Interviewer: The target is a plasmid stabilization protein from Bacillota, possibly just one domain of it: MKMEYEIIFSPRARKDFKKIDRETKTKVKEALKGILAVPPKGDIKKLKGFQGRFRLRVGYWRILYSLDRKIGELIVLEILPRKDAYK

The starting binder is a nanobody, numbered sequentially along its chain: QVQLQESGGGLVQAGGSLRLSCAASGGTDDIFIMGWFRQAPGKEREFVAASNDVTGSTYYADSVRGRFTISRDNAKNTVYLEMNSLKPEDTAVYYCAAAPPGPRRVWLPSSYDFWGQGTQVTVSS

The predicted pose of the binder on its target:
């Protein structure tokens, strides 16, 4: 049985997605299919201190997302280029 | 620019079948949802069916559930609508539509950014 989630992009994630190149858009799309699999596939980290928040690595890019199991939504929050933004 | 091209419309007897196709070209990497709407003369454009490429989910209007099947060939960037057990009330211009990611109610025309020109389906008694 597949997990059934709606994928929602936050306003920030929509803007982020529009700015990335075509090849990366395709990789992000395929990566999102992977995290909906059972078990989830991909370079996924659960973020400490936040229930249901995760980070998915796609090459040079990081996708920050959350899962809301109550309403069956996967919310893409941000698509970030480099992991070391603090530098 | 995303472009959508419908084909497969025509005249068919009640109880018959048709298969519509919609091929997408251009910036198809932006497309998460493809679907079908229809519009009969004097009526508003109404939702028929949609398919989400990422989730694999399919959606159908109640009036077509069990009779119509939406499917997708991602290698060809093409969505299909197989219409079976056709009724005269299915007569309409059928439009292909496509949507980028975001909060979407797939049954609303306003959720879709890209539209085809439409193909006529006529179901005779």
């Amino acid at each position: 049985m597949k997990m059934e989630y709606e994928i929602i992009f936050s306003p920030r994630a929509r803007k982020d997605f529009k700015k990335i190149d075509r090849e990366t858009k395709t990789k992000v799309k395929e990566a999102l299919k992977g995290i909906l699999a059972v078990p989830p596939k991909g370079d996924i980290k659960k973020l400490k201190g936040f229930q249901g928040r995760f980070r998915l690595r796609v090459g040079y890019w990081r996708i920050l997302y959350s899962l809301d199991r109550k309403i069956g939504e996967l919310i893409v929050l941000e698509i970030l280029p480099r992991k070391d933004a603090y530098k | 620019q995303v472009q959508l091209q419908e084909s497969g419309g025509g005249l068919v007897q009640a109880g018959g079948s048709l298969r519509l196709s919609c091929a997408a070209s251009g910036g198809t990497d932006d497309i998460f949802i493809m679907g079908w709407f229809r519009q009969a003369p004097g009526k508003e454009r109404e939702f028929v069916a949609a398919s989400n490429d990422v989730t694999g989910s399919t959606y159908y209007a109640d009036s077509v559930r069990g009779r119509f099947t939406i499917s997708r060939d991602n290698a060809k960037n093409t969505v299909y609508l197989e219409m079976n057990s056709l009724k005269p009330e299915d007569t309409a211009v059928y439009y292909c539509a496509a949507a980028p990611p975001g909060p979407r109610r797939v049954w609303l025309p306003s959720s879709y950014d890209f539209w085809g020109q439409g193909t006529q389906v006529t179901v005779s008694s």

How does it sit?

Designer: Across a site of helices and strands. The binder's F32, V54, T55 and P101 cover a hydrophobic patch formed by the target's I7, F9, F17, L32 and L36. Binder D29, D30 and D53 form salt bridges with target R22, K25, and K29 and K33, respectively. Every structure and binding outcome here is computed, and none is measured.

Interviewer: What happens in CDR1 with I to L at position 31 and F to I at 32?

Designer: This mutant is expected to be a much weaker binder. In the baseline, I31 makes a backbone hydrogen bond to target K29, and F32 rests against F9, F17, K29 and L32. The mutant has no reliable placement, so the cause is unclear.

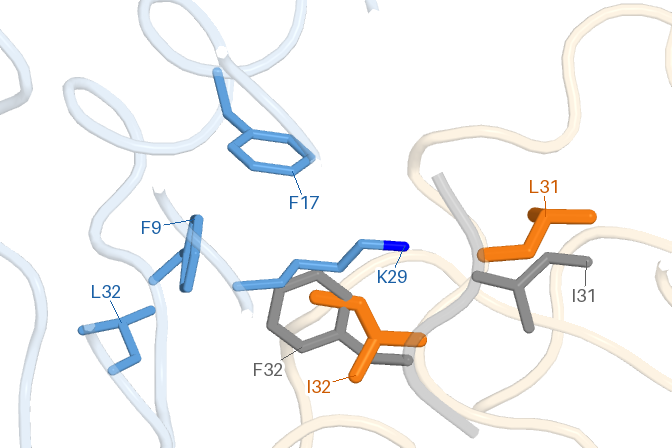
Binder replacements at 31 and 32 near target F9, F17, K29 and L32, with old side chains gray, new ones orange and target residues blue. In every panel, a dashed line is a polar contact in that particular model; the description keeps to bonds found in a majority of the models.

Interviewer: And G to S at 26 in CDR1, with P to R at 101 and G to P at 102 in CDR3?

Designer: They are predicted to diminish binding sharply, leaving the orientation uncertain. Both glycines only graze the target, but P101 lies against its F9 and F17. Arginine may suit that aromatic surface poorly, and shifting the proline could reshape the loop.

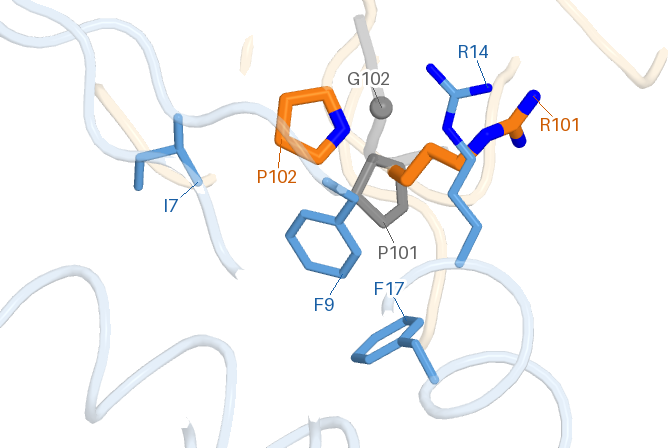
Binder R101 and P102 near target I7, F9, R14 and F17.

Interviewer: How about D to K at 53 in CDR2, with P to I at 101?

Designer: That underperforms badly in silico, with no dependable docking. Lysine puts a positive charge where D53 pairs with target K29 and K33, so repulsion is plausible, though losing the proline may also matter.

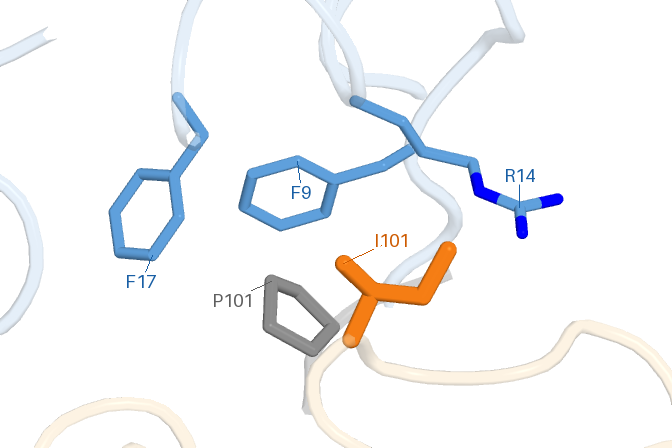
P to I at binder position 101, near target F9, R14 and F17.

Interviewer: Take D to Y at 29 and I to N at 31.

Designer: Predicted binding falls steeply, and the complex is poorly defined. Tyrosine cannot keep D29's salt bridge to target R22, and asparagine makes position 31 polar. Either could contribute.

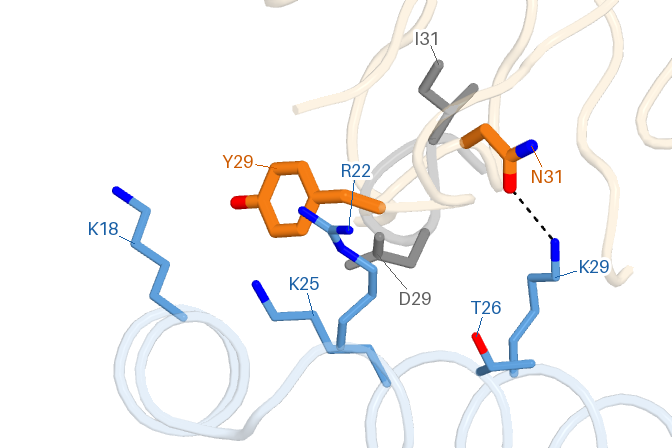
Binder Y29 and N31 near target R22, K25 and K29.

Interviewer: What of F to L at 32, P to T at 101 and P to D at 103?

Designer: The expectation is a far weaker binder, without a trustworthy pose. P103 only brushes target I8 and R14, but F32 and P101 both cover F9 and F17, so that aromatic pair may lose its fit from both sides.

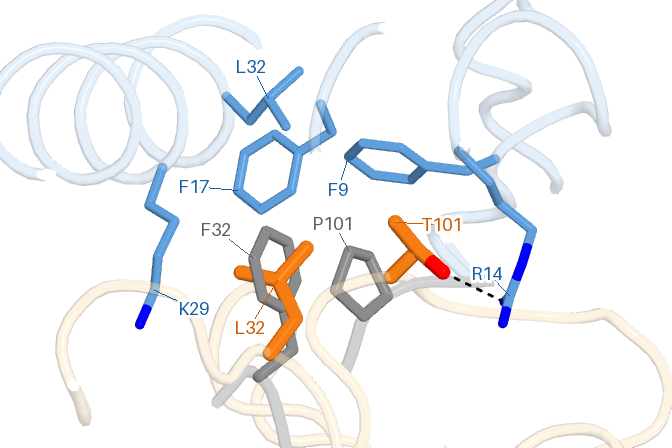
Binder L32 and T101 near target F9, F17 and L32.

Interviewer: Suppose D to R at 30, G to V at 102 and R to E at 104.

Designer: The mutant greatly underperforms in silico and finds no convincing position. Arginine reverses the charge that pairs with target K25, and valine may crowd the loop. R104 has no steady contact in this baseline, so its role is unclear.

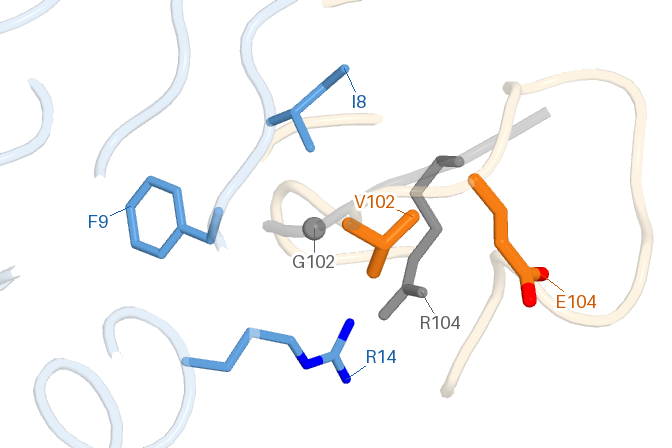
Binder V102 and E104 near target I8, F9 and R14.

Interviewer: And D to P at 29, G to E at 102 and P to L at 103?

Designer: These are predicted to diminish binding severely. Proline cannot form the salt bridge to target R22, and the other replacements enlarge residues that scarcely reach the target. With the pose unresolved, their effects can't be separated.

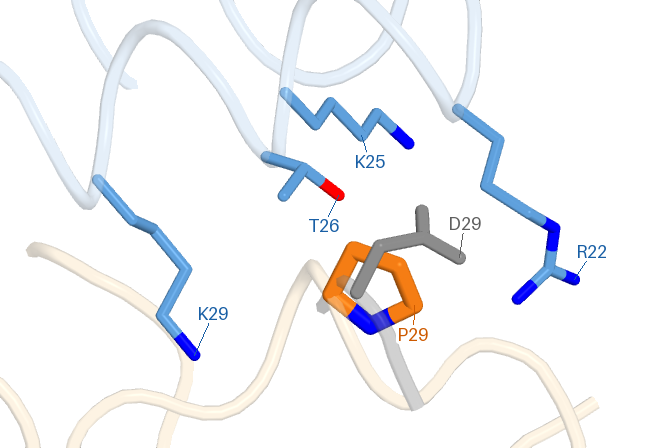
D to P at binder position 29, near target R22, K25 and K29.

Interviewer: What about G to E at 27 and D to E at 29?

Designer: This is expected to be a stronger binder, and it becomes the baseline. E29 keeps the packing against target R22 and K25 and the salt bridge to R22. E27 lightly touches R22, where glycine had no steady contact, and binder G26 gains a backbone hydrogen bond to it. Extra negative charge and reach probably suit this basic helix.

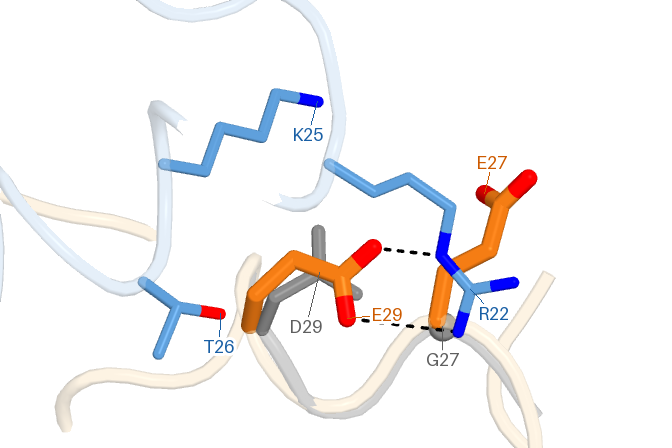
Binder E27 and E29 near target R22, K25 and T26.

Interviewer: How do V to I at 54, S to R at 57 and G to S at 102 fare?

Designer: Together they outperform the baseline in silico and are carried forward. I54 keeps valine's contacts with target I7, K29, L32 and K33. R57 turns a glancing contact with E6 into packing and a salt bridge, while S102 rests on I7 and hydrogen bonds to its backbone. These gains apparently outweigh the packing lost between binder F32 and target L32, and binder D53 and target K29.

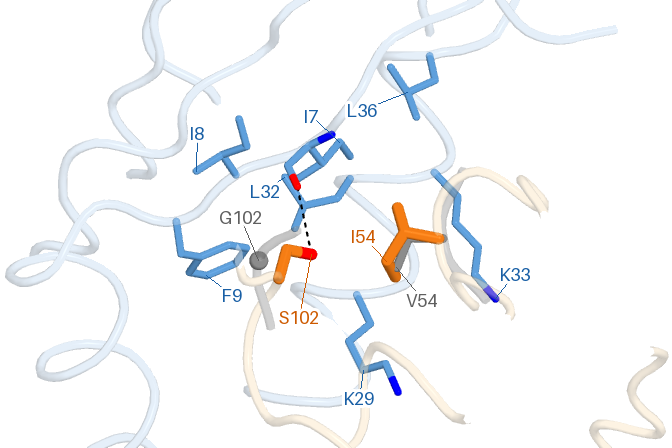
Binder I54 and S102 near target I7, K29, L32 and K33.

Interviewer: Consider D to Y at 30 and R to H at 104.

Designer: The pair is predicted to diminish binding. Y30 trades the salt bridge with target K25 for packing on F17. R104, which in this baseline lies against I8 and pairs with E73, gives way to a histidine with no steady contact. Binder F32 regains target L32, but R57 and Y59 stop packing on E6. The weakened hold on the strands may be the cost.

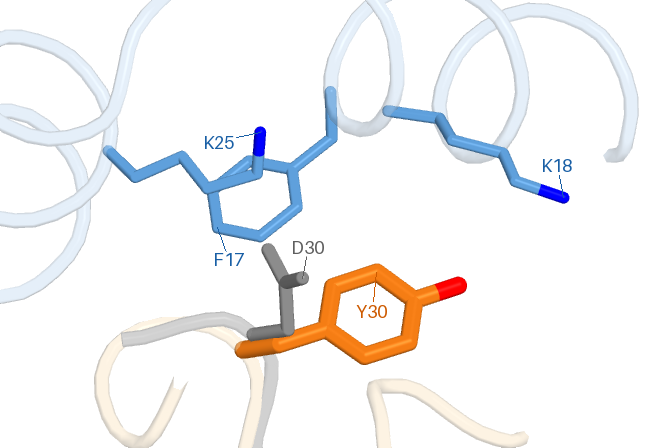
D to Y at binder position 30, near target F17, K18 and K25.

Interviewer: And F to L at 32 with P to N at 101?

Designer: A much weaker binder is expected. The leucine keeps target F9 and K29 but loses F17, and N101 leaves F9 and F17 for R14. Binder I54 also loses K29. Uncovering F17 from both sides is a likely explanation.

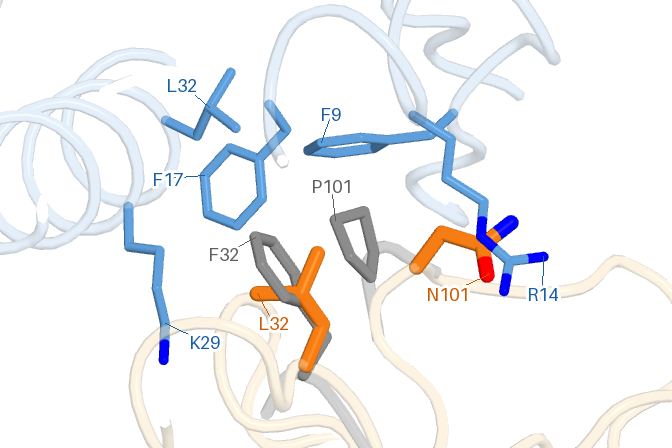
Binder L32 and N101 near target F9, R14, F17 and K29.

Interviewer: What about D to Y at 30, F to I at 32 and S back to G at 102?

Designer: This combination is predicted to boost binding and becomes the baseline. Y30 gives up the salt bridge but lies against target F17, K18 and K25, as a broad ring can against lysine stems. I32 keeps F17 and K29 while releasing F9, which binder I54 picks up. G102 loses serine's hold on I7, and binder E29 gains a backbone hydrogen bond to K29. Both Y30 and I32 appear in earlier mutants that underperform, so the accompanying residues seem to matter.

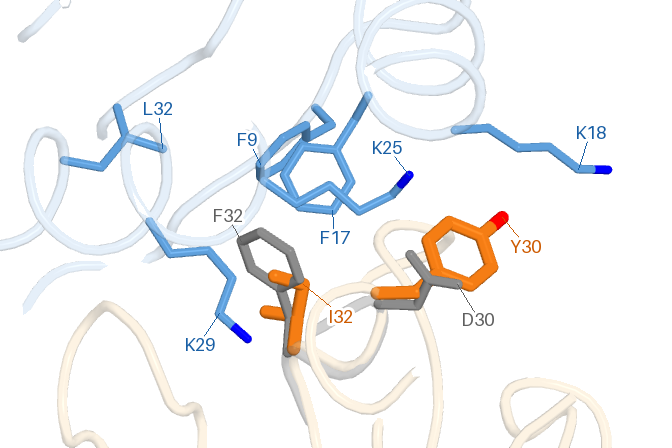
Binder Y30 and I32 near target F9, F17, K18, K25 and K29.

Interviewer: Now E to D at 29, P to I at 101 and R to Y at 104?

Designer: In silico it underperforms heavily, with no credible arrangement. Aspartate keeps the charge facing target R22, but proline's fit against F9 and F17 and arginine's pairing with E73 are given up together.

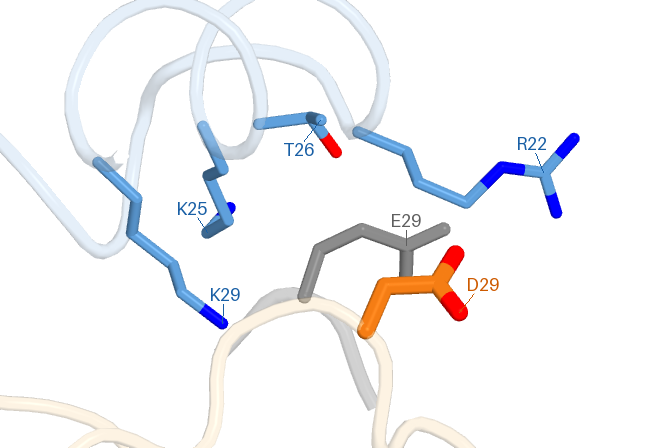
E to D at binder position 29, near target R22, K25 and K29.

Interviewer: How about I to E at 31, N to Y at 52 and I to W at 54?

Designer: Expected binding is far weaker, and the placement is doubtful. I54 nestles among target I7, F9, K29 and L32, where tryptophan may be too bulky. The mutant also puts a charge at 31, beside K29, and a ring at 52, which only skims I7 in the baseline.

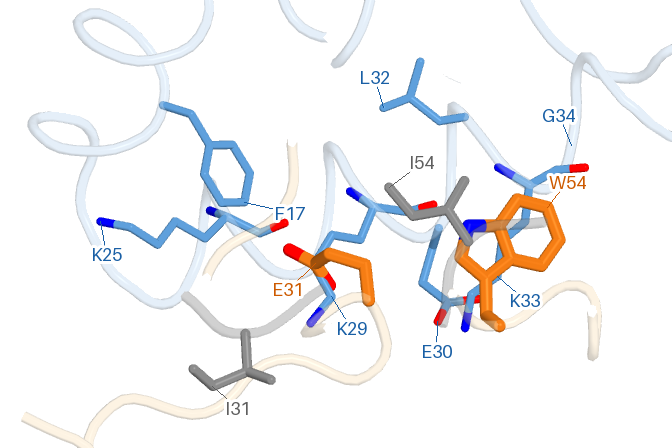
Binder E31 and W54 laid onto the baseline pose, near target F17, K29, L32 and K33.

Interviewer: Take E to P at 29, Y to F at 30 and R to G at 104.

Designer: That underperforms in silico. P29 keeps the packing and backbone hydrogen bond but loses the salt bridge to target R22. F30 preserves tyrosine's contacts, while G104 lets go of I8 and E73. Binder E27 gains a salt bridge to K25, and P101 and D113 gain polar contacts with R14, evidently without compensating.

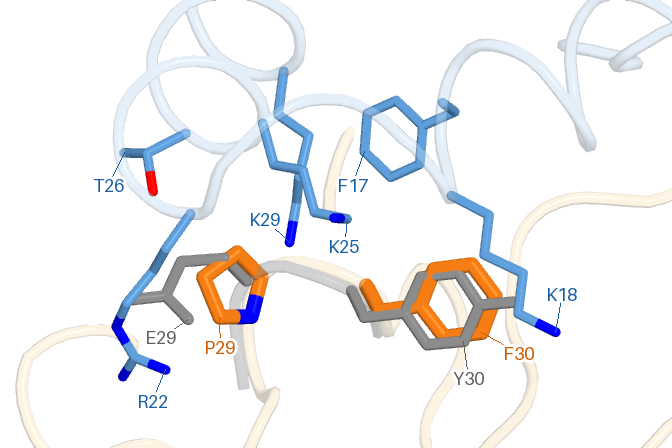
Binder P29 and F30 near target F17, K18, R22 and K25.

Interviewer: And E to W at 29, G to Q at 102 and R to I at 104?

Designer: They are predicted to diminish binding drastically, and no pose is reliable. The charges that pair with target R22 and E73 both disappear, and glutamine may crowd position 102.

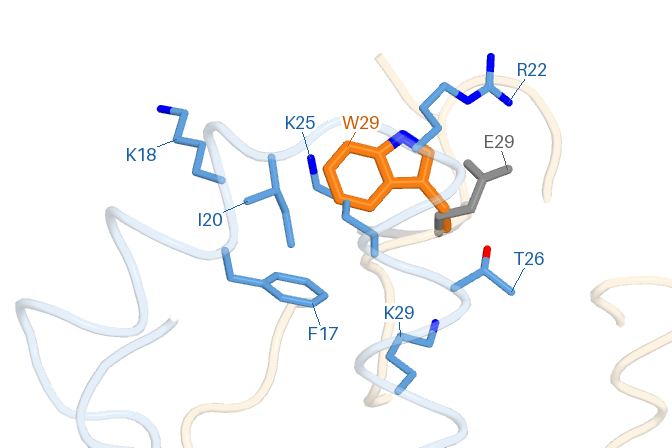
Binder W29 laid onto the baseline pose, near target R22, K25 and K29.

Interviewer: What of D to E at 53, P to Y at 101 and R to M at 104?

Designer: This is expected to be a far weaker binder, with an uncertain orientation. Glutamate retains the charge facing target K29 and K33. A large ring against F9 and F17, or losing the partner for E73, seems more suspect, though neither is isolated.

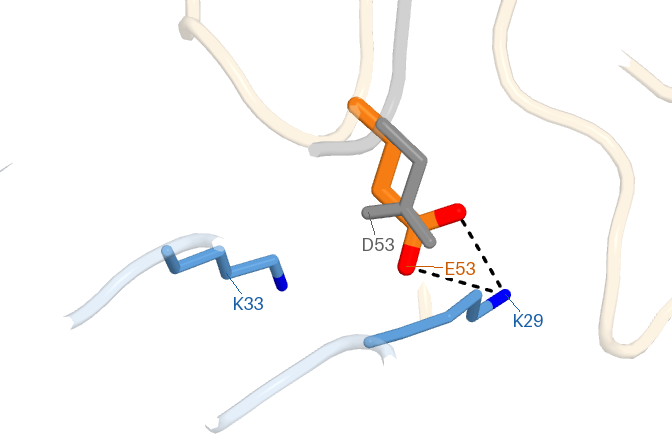
D to E at binder position 53, near target K29 and K33.

Interviewer: Suppose E to D at 29, I to L at 31 and G to W at 102.

Designer: Predicted binding drops sharply. D29 keeps glutamate's contacts, but L31 loses the backbone hydrogen bond to target K29. W102 reaches I7, whereas glycine only grazes R14. Binder G26 loses its bond to R22, and D53 its salt bridge to K33, suggesting that the loops shift.

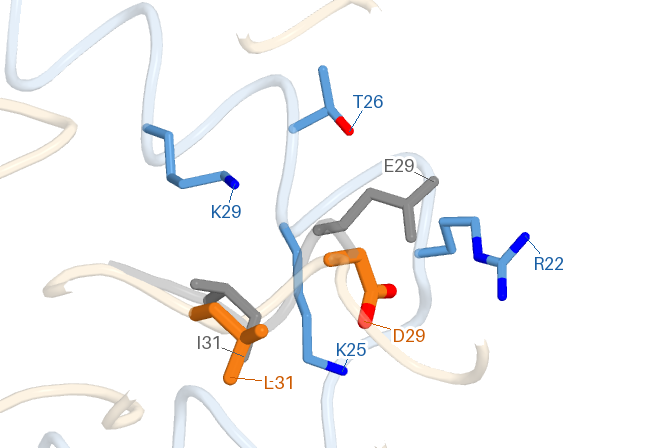
Binder D29 and L31 near target R22, K25 and K29.

Interviewer: And Y to F at 59, P to V at 101 and G to L at 102?

Designer: The mutant underperforms by a wide margin in silico and cannot be placed with confidence. Phenylalanine lacks the hydroxyl for Y59's hydrogen bond to target E6, and the other replacements may distort CDR3 beside F9 and F17.

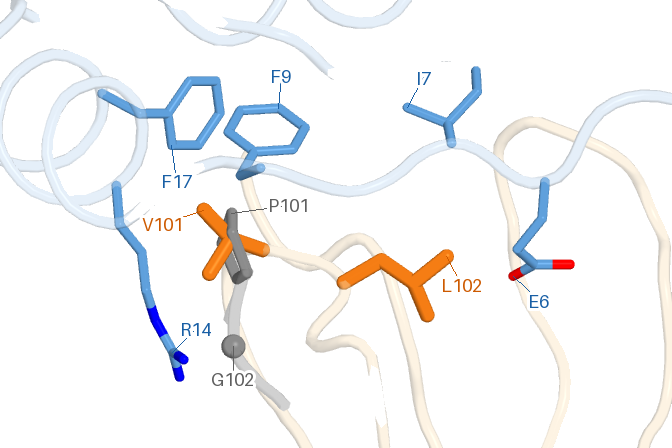
Binder V101 and L102 near target I7, F9, R14 and F17.

Interviewer: Which design comes out best overall?

Designer: The one carrying E27, E29, Y30, I32, I54 and R57. It is expected to be a much stronger binder than the start, and its predicted interface is confident. Its sequence is: QVQLQESGGGLVQAGGSLRLSCAASGETEYIIIMGWFRQAPGKEREFVAASNDITGRTYYADSVRGRFTISRDNAKNTVYLEMNSLKPEDTAVYYCAAAPPGPRRVWLPSSYDFWGQGTQVTVSS

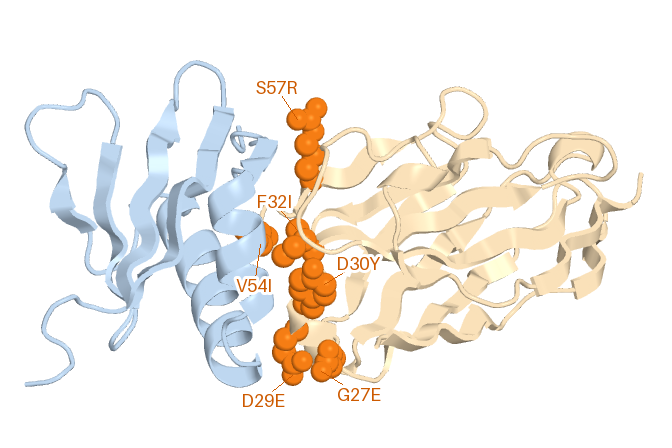
The final complex, with the target pale blue, the binder pale orange and side chains that differ from the start as orange spheres.

Interviewer: What does this target want from a binder?

Designer: The predictions favor a hydrophobic center flanked by complementary charges. In the center, binder Y30, I32, I54 and P101 cover target I7, F9, F17 and L32. On the basic side, acidic residues at binder positions 27, 29 and 53 face R22, K29 and K33. On the acidic side, binder R57 pairs with E4 and E6, Y59 hydrogen bonds to E6, and R104 pairs with E73.

They also favor keeping I31 and a small residue, glycine or serine, at 102. Avoid replacing P101 or R104, uncovering target F17, adding bulk at 102 or facing the target's lysines with positive charge. Every mutant combines replacements, so these preferences are inferences from patterns across them.